# Nanobody variants against a gammaproteobacterial PH domain-containing protein

The target was a PH domain-containing protein from Gammaproteobacteria.

Target sequence: MKLRWSDRSTDDLAEIYWYIARNNPQNAKQWVDKLRKRARDAAHSALIGRIVPELGQADIREVFVEHYRIVYRVEDDGISVLTVFEGHRVLKL

Starting nanobody, numbered sequentially along the chain rather than by an antibody scheme: AVQLQASGGGFVQPGGSLRLSCAASGFTISDYNTGWFRQAPGKEREFVSAITRSGGTRYYADSVKGRFTISRDNSKNTVYLQMNSLRAEDTATYYCAAVGGFINSQPPDYDYWGQGTQVTVSS

Computed backbone of the complex, before any changes:
Amino acid sequence: MKLRWSDRSTDDLAEIYWYIARNNPQNAKQWVDKLRKRARDAAHSALIGRIVPELGQADIREVFVEHYRIVYRVEDDGISVLTVFEGHRVLKL
Amino acid sequence: AVQLQASGGGFVQPGGSLRLSCAASGFTISDYNTGWFRQAPGKEREFVSAITRSGGTRYYADSVKGRFTISRDNSKNTVYLQMNSLRAEDTATYYCAAVGGFINSQPPDYDYWGQGTQVTVSS
């Protein structure tokens, strides 16, 4: 099963990393590693994520790590992560 | 066959400017996140600046923010570091590095490294 990261989701991970790393670079790496692992798990069982309620499209799903949303598209051979962000923020695709 | 070649170092007076170049061969630079690191004698290699593979997001260490600018020219397969208002504490060997995975400030996480280029800021 393939796991792909869009340019936007790669930028999102960088923003998350640097936001945390200003005070604790090791904690920032651990947190980003948690997000990447959660996405990897979703790639193995793509329908385990819920349909993103803002969109209501069966092929756009999300999984969570605490308050972070990992939004992805279901593809034939895996998933493509579209964005990663804190759940209190507005979803923008 | 994968190589990064850093160049553009030299001697400069305080307040001066230099532009470093990091040319990639054997791979396409825009498929990778790229960073600049530096190491002064007796110190650990430290993060300076990074640019994501999209080119849309750039990061700087606090000590260089506002003075250094990272940029990329995909047609030349090259990443640059423009260093303005140089200070004595900027004296170091500068390295460029690339990572296919997520971008961060941790040197061991980068997959490819260039040879260093020396920057010396002295009166």
């Amino acid at each position: 099963m393939k796991l792909r990261w869009s340019d936007r989701s790669t930028d999102d991970l960088a923003e998350i990393y640097w936001y945390i790393a200003r005070n604790n670079p090791q904690n920032a790496k651990q947190w980003v590693d948690k997000l990447r692992k959660r996405a990897r798990d979703a790639a193995h069982s793509a329908l385990i994520g819920r349909i993103v309620p803002e969109l209501g499209q069966a092929d756009i799903r999300e999984v969570f790590v605490e308050h972070y949303r990992i939004v992805y598209r279901v593809e034939d051979d895996g998933i493509s992560v579209l964005t990663v962000f804190e759940g209190h923020r507005v979803l923008k695709l | 066959a994968v190589q990064l070649q850093a160049s553009g170092g030299g001697f400069v007076q305080p307040g001066g400017s230099l532009r470093l170049s990091c040319a990639a061969s054997g791979f396409t630079i825009s498929d990778y996140n790229t960073g600049w690191f530096r190491q002064a004698p007796g110190k650990e290699r430290e993060f300076v600046s990074a640019i994501t593979r999209s080119g849309g997001t750039r990061y700087y260490a606090d000590s260089v923010k506002g003075r250094f600018t990272i940029s990329r020219d995909n047609s030349k397969n090259t990443v640059y570091l423009q260093m303005n208002s140089l200070r004595a504490e900027d004296t170091a060997t500068y390295y460029c590095a690339a990572v296919g995975g997520f971008i961060n400030s941790q040197p061991p996480d980068y997959d490819y490294w260039g040879q260093g280029t020396q920057v010396t800021v002295s009166s």

All structures here were predicted, and every binding outcome was computed from them rather than measured.

## R53Y

In the starting design, the first template, CDR2 residue R53 formed a salt bridge with target D7 and hydrogen bonds to target T10 and the W5 backbone. With R53Y, predicted binding deteriorated sharply relative to the template. The variant could not be placed reliably on the target. Tyrosine lacks arginine's positive charge and flexible reach, so it probably could not maintain that polar network.

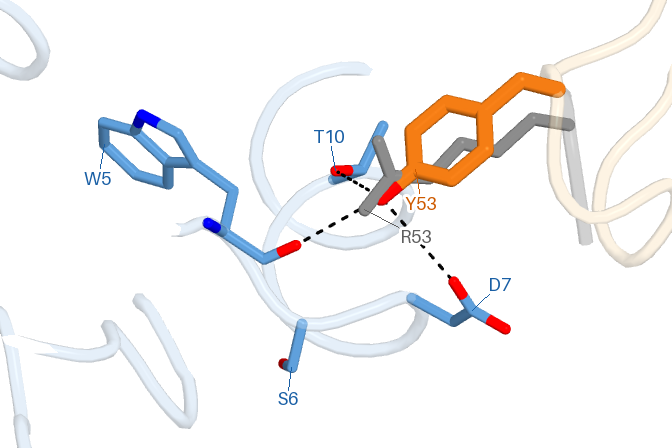
R53Y, with the old side chain in gray, the new one in orange, and target W5, S6, D7 and T10 in blue. Dashes in these pictures mark polar contacts in a single prediction; the description keeps to bonds found in a majority of the models.

## S54N

The neighboring binder residue, S54, rested against target D7 and hydrogen-bonded to target D11. I'd call S54N a heavy loser for predicted binding. No dependable pose emerged. Asparagine can also form hydrogen bonds, but its larger amide may have fitted poorly where the short hydroxyl had sat.

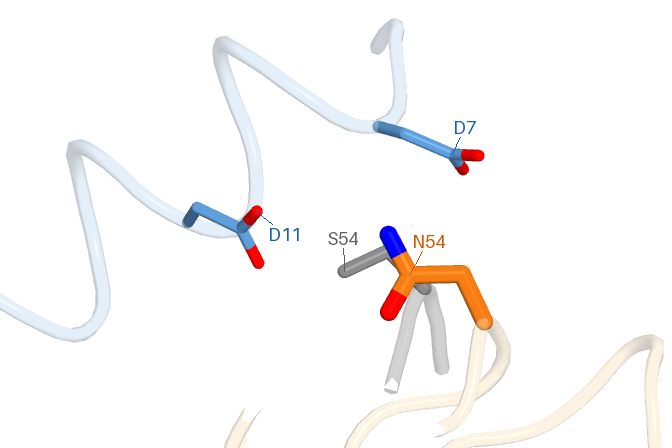
S54N beside target D7 and D11.

## N33D

N33, in the binder's CDR1, only grazed target T10. By the model's reckoning, the N33D variant was a weaker binder than the template. Its position on the target was uncertain. The edit kept the shape but added a negative charge, which plausibly suited the acidic surface around target D7 and D11 poorly.

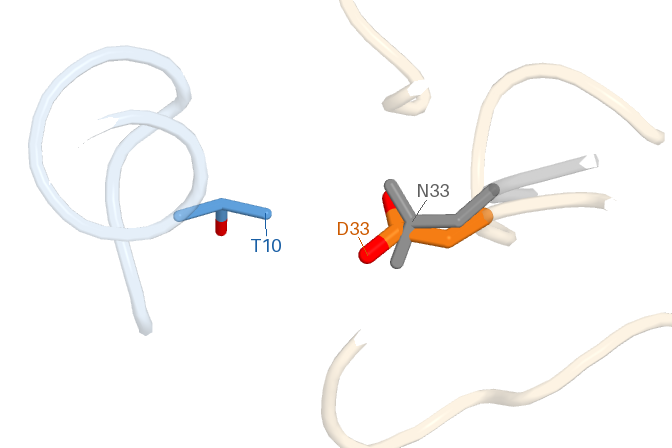
N33D beside target T10.

## R53L

Leucine replaced binder R53, the polar partner of target W5, D7 and T10. Basically, R53L pushed predicted binding far downward. The model found no convincing arrangement for the complex. A leucine side chain offers neither charge nor hydrogen bonds, so hydrophobic bulk was apparently no substitute for arginine's guanidinium group.

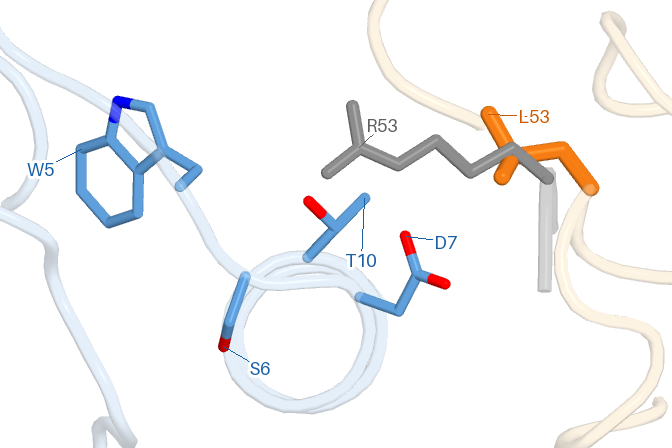
R53L with target W5, S6, D7 and T10.

## F102G

In the binder's CDR3, F102 lay against target Y17, V32 and R36. As for F102G, it was predicted to bind far more loosely. There was no trustworthy pose to inspect. Removing the ring probably left a hydrophobic patch on the target's helices uncovered, and glycine may also have made the loop more mobile.

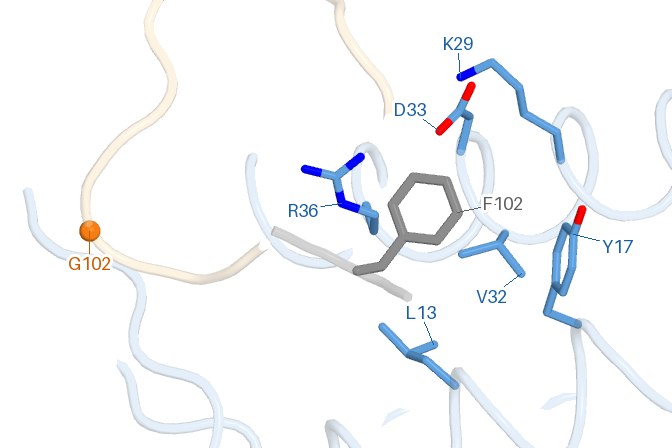
F102G laid onto the template's pose, with target L13, Y17, K29, V32, D33 and R36.

## I103V

Binder I103, also in CDR3, packed against target A14 and W18, and valine shortened it by one carbon. The I103V variant bound the target better in the prediction and became the template.

V103 touched the same residues, so the contacts did not explain the gain, though the smaller side chain may have fitted more easily beside the tryptophan. Elsewhere, target R22 lost both its salt bridge with framework D62 and its like-charge proximity to framework K65.

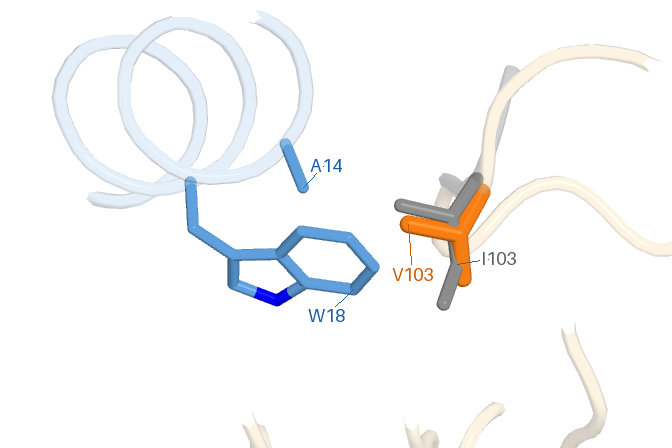
I103V beside target A14 and W18.

## S54G

On the template carrying I103V, glycine removed the binder's S54 side chain, which had met target D7 and D11. With S54G, modelled binding deteriorated relative to the template. G54 made only glancing contact with D7, and the hydrogen bond to D11 was gone. Together with S54N, this suggested that the site favored a small side chain able to donate a hydrogen bond.

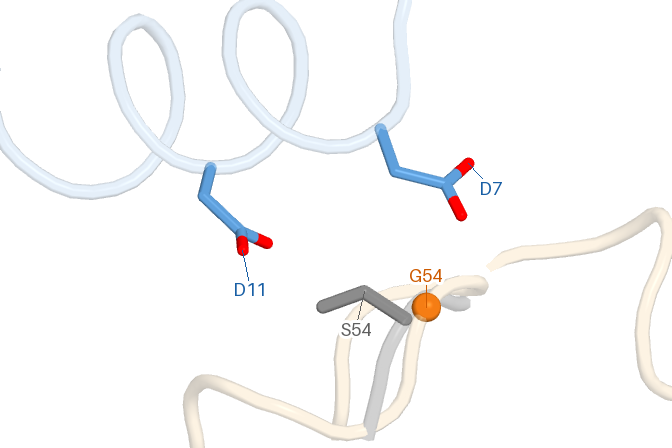
S54G beside target D7 and D11.

## R53S

Serine put a short polar group in place of binder R53, which had reached target W5, D7 and T10. I'd call R53S a loser for predicted binding, by a wide margin. The variant had no well-defined pose. Aromatic, aliphatic and small polar replacements had all fared badly, pointing to a need for arginine's charge, its length or both.

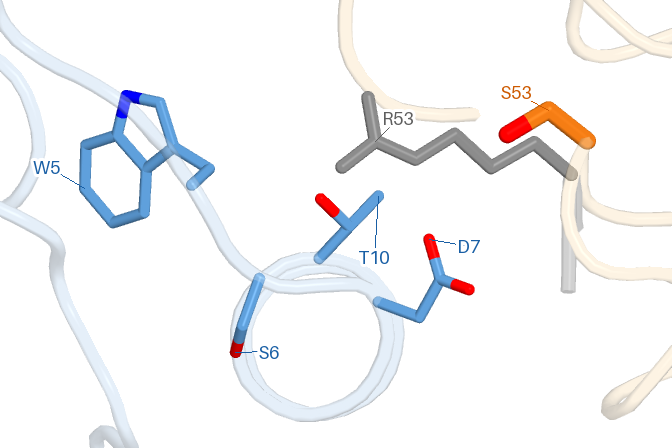
R53S with target W5, S6, D7 and T10.

## T52I

T52, in the binder's CDR2, hydrogen-bonded to target D11. Isoleucine kept its branching but dropped the hydroxyl. By the model's reckoning, the T52I variant was a stronger binder, and the template became T52I+I103V.

I52 only brushed D11. In CDR3, F102 gained contact with target A14, and V103 gained a backbone hydrogen bond to target W18. In CDR2, R53 lost its hydrogen bonds to target W5 and T10, and S54 no longer leaned on target D7. The binder may have settled a little differently, trading polar CDR2 contacts for a better CDR3 fit.

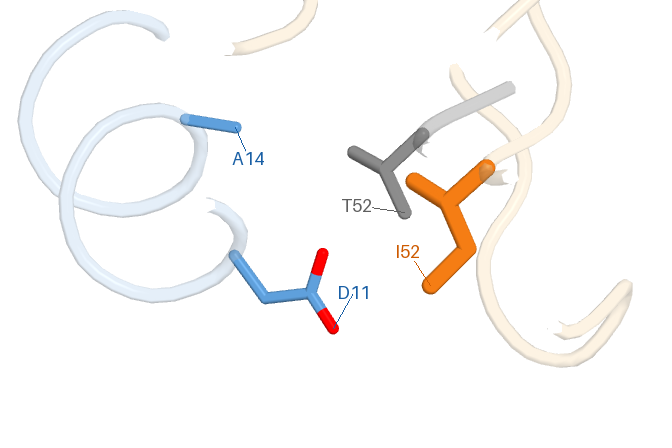
T52I beside target D11 and A14.

## I52R

Arginine replaced the binder's new I52, which had scarcely touched target D11. Basically, I52R pushed expected binding steeply downward. No reliable pose showed whether it could pair with the aspartate. Threonine and isoleucine are both compact and branched near the backbone, so arginine may have been too long for this space despite its complementary charge.

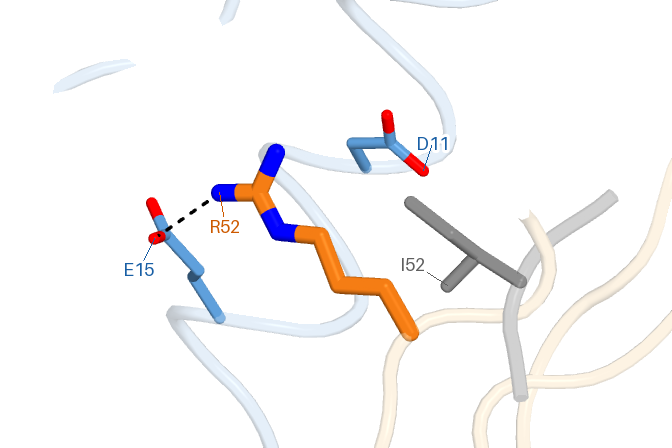
I52R beside target D11 and E15.

## F102V

In this template, binder F102 spread across target T10, L13, A14, Y17 and V32. As for F102V, the computed binding was much looser. The complex could not be modelled with confidence. As with glycine, the likely problem was lost coverage: valine is hydrophobic, but too short to span the surface that the ring had covered.

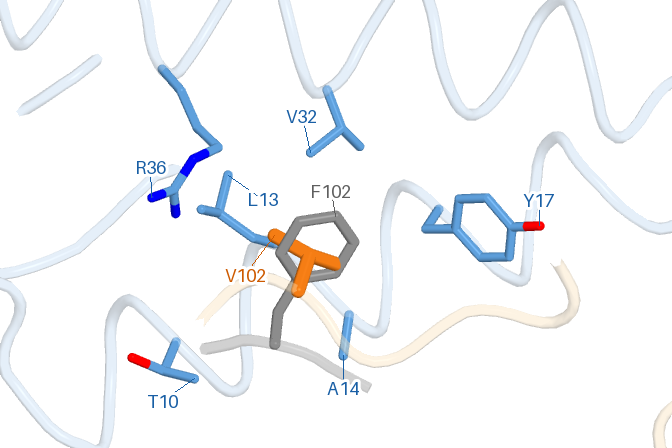
F102V with target T10, L13, A14, Y17, V32 and R36.

## S105D

S105, in the binder's CDR3, hydrogen-bonded to target Y17 through both backbone and side chain, and sat against Y17 and W18. The S105D variant was predicted to bind the target worse. D105 kept the packing and a hydrogen bond to Y17, but the backbone bond disappeared. A larger, charged group may have nudged the loop out of place, and would be costly to shield from water beside aromatic rings.

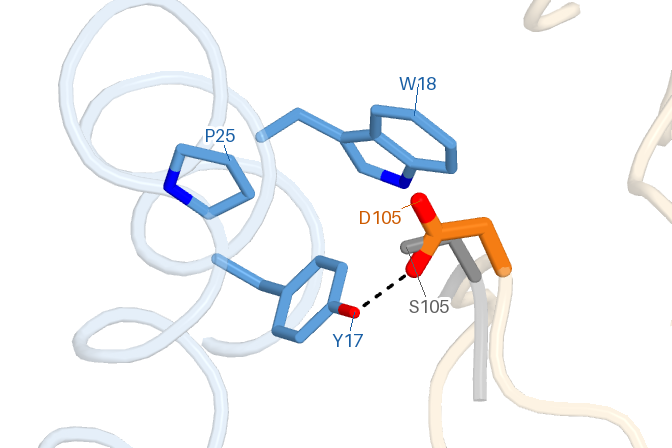
S105D with target Y17, W18 and P25.

## F102Y

Tyrosine added a hydroxyl to the ring of binder F102, which covered target T10, L13, A14, Y17 and V32. With F102Y, predicted binding improved greatly, and the template became T52I+F102Y+I103V.

Y102 packed against the same residues and showed no new hydrogen bond, so the contacts left the gain unexplained. Set beside glycine and valine, the result suggested that this position needed a large aromatic ring. The hydroxyl may have suited the polar edge of the patch.

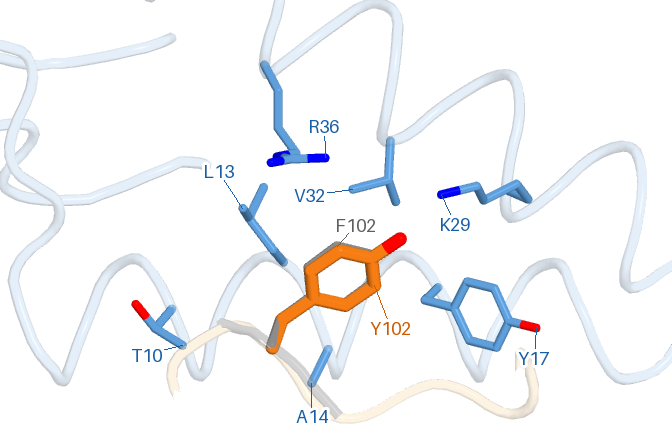
F102Y with target T10, L13, A14, Y17, K29, V32 and R36.

## Y59I

Y59, in the binder's CDR2, lay over target A14 and W18. I'd call Y59I a major loser for modelled binding. I59 still met W18 but no longer reached A14. Binder R53 regained its hydrogen bond to the target W5 backbone, while binder Y102 exchanged contact with target T10 for R36. Those gains apparently could not make up for losing the broad, flat ring against the helix.

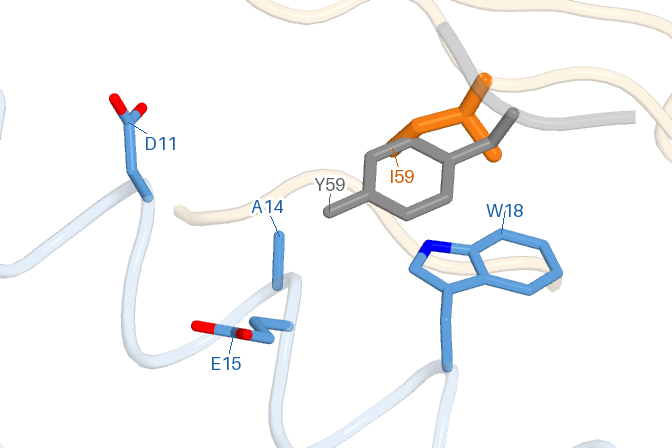
Y59I with target D11, A14, E15 and W18.

## V99L

V99, near the base of the binder's CDR3, had no consistent contact with the target. By the model's reckoning, the V99L variant was a far weaker binder than the template.

L99 made no lasting contact either, but the binder shifted on the target. Its Y102 came away from target T10 and A14, and its V103 stopped packing against target W18. Position 99 probably supported the loop's shape, so that a longer, differently branched side chain displaced the residues that did touch the target.

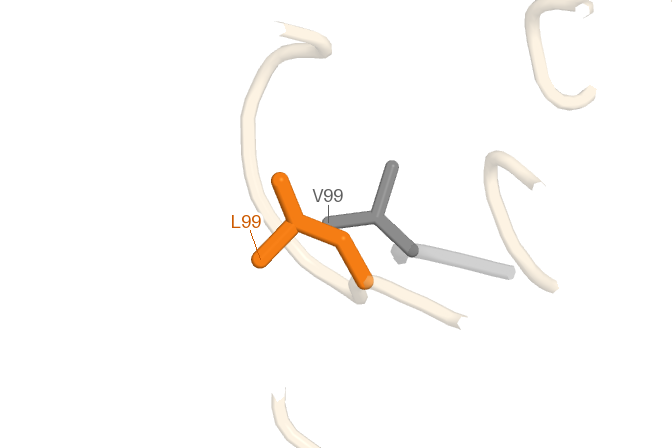
V99L, with no target residue close enough to be drawn.

## N33D on T52I+F102Y+I103V

Binder N33 still touched target T10 only lightly in this template. Basically, N33D pushed predicted binding downward, as it had in the starting design. This time the pose showed D33 close to the like-charged target D11. Binder R53 lost its salt bridge with target D7, and binder Y102 and V103 lost their packing against target T10 and W18, respectively. Charge repulsion was a reasonable explanation for both N33D results.

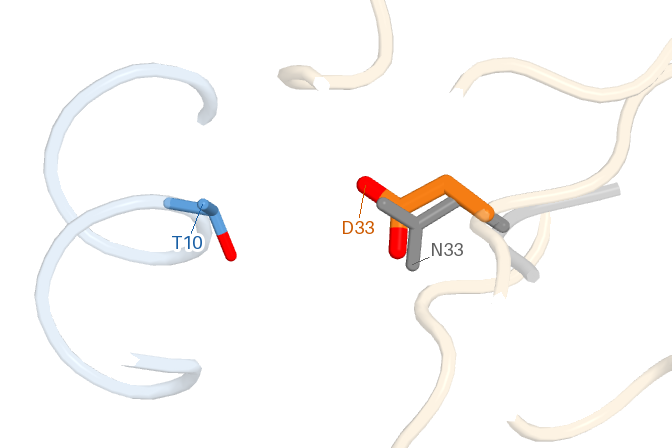
N33D beside target T10.

## The best design: T52I+F102Y+I103V

The best design carried T52I+F102Y+I103V. It was predicted to bind far better than the starting design, and its interface was modelled with confidence.

Final sequence: AVQLQASGGGFVQPGGSLRLSCAASGFTISDYNTGWFRQAPGKEREFVSAIIRSGGTRYYADSVKGRFTISRDNSKNTVYLQMNSLRAEDTATYYCAAVGGYVNSQPPDYDYWGQGTQVTVSS

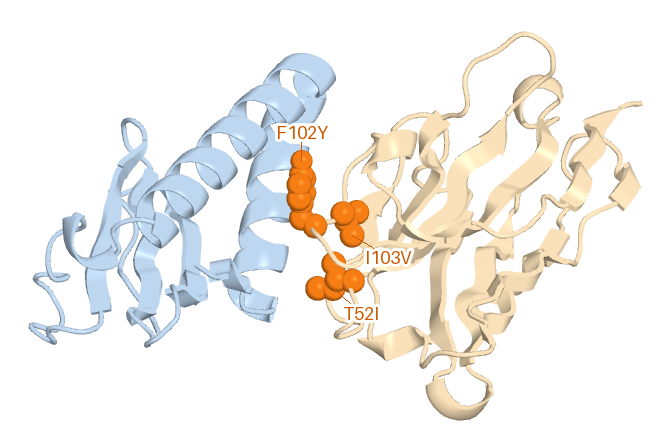
The whole final complex, with the target in pale blue, the binder in pale orange and the side chains changed by T52I+F102Y+I103V as orange spheres.

## What the predictions favored

The predictions favored close coverage of the target's helical surface around A14, Y17 and W18. Binder position 102 called for an aromatic ring, with tyrosine well ahead of phenylalanine. Tyrosine was also strongly preferred to isoleucine at 59, and valine was preferred to isoleucine at 103. At 105, serine suited target Y17 better than aspartate did.

Other binder residues completed that face but were never varied. F47 lay against target W18, N104 and Q106 met target Y17, and D109 formed a salt bridge with target K29.

Near the target's acidic D7 and D11, the predictions favored arginine at binder position 53, isoleucine at 52 and a neutral asparagine at 33. Serine did best at 54, although it was tested only before T52I and was not among the final contacts.

The changes to avoid, on these predictions, were replacing R53, removing the ring at 59 or 102, placing aspartate at 33 or 105, and putting arginine at 52. Enlarging V99 to leucine was also strongly disfavored, even though that residue lay outside the contact surface.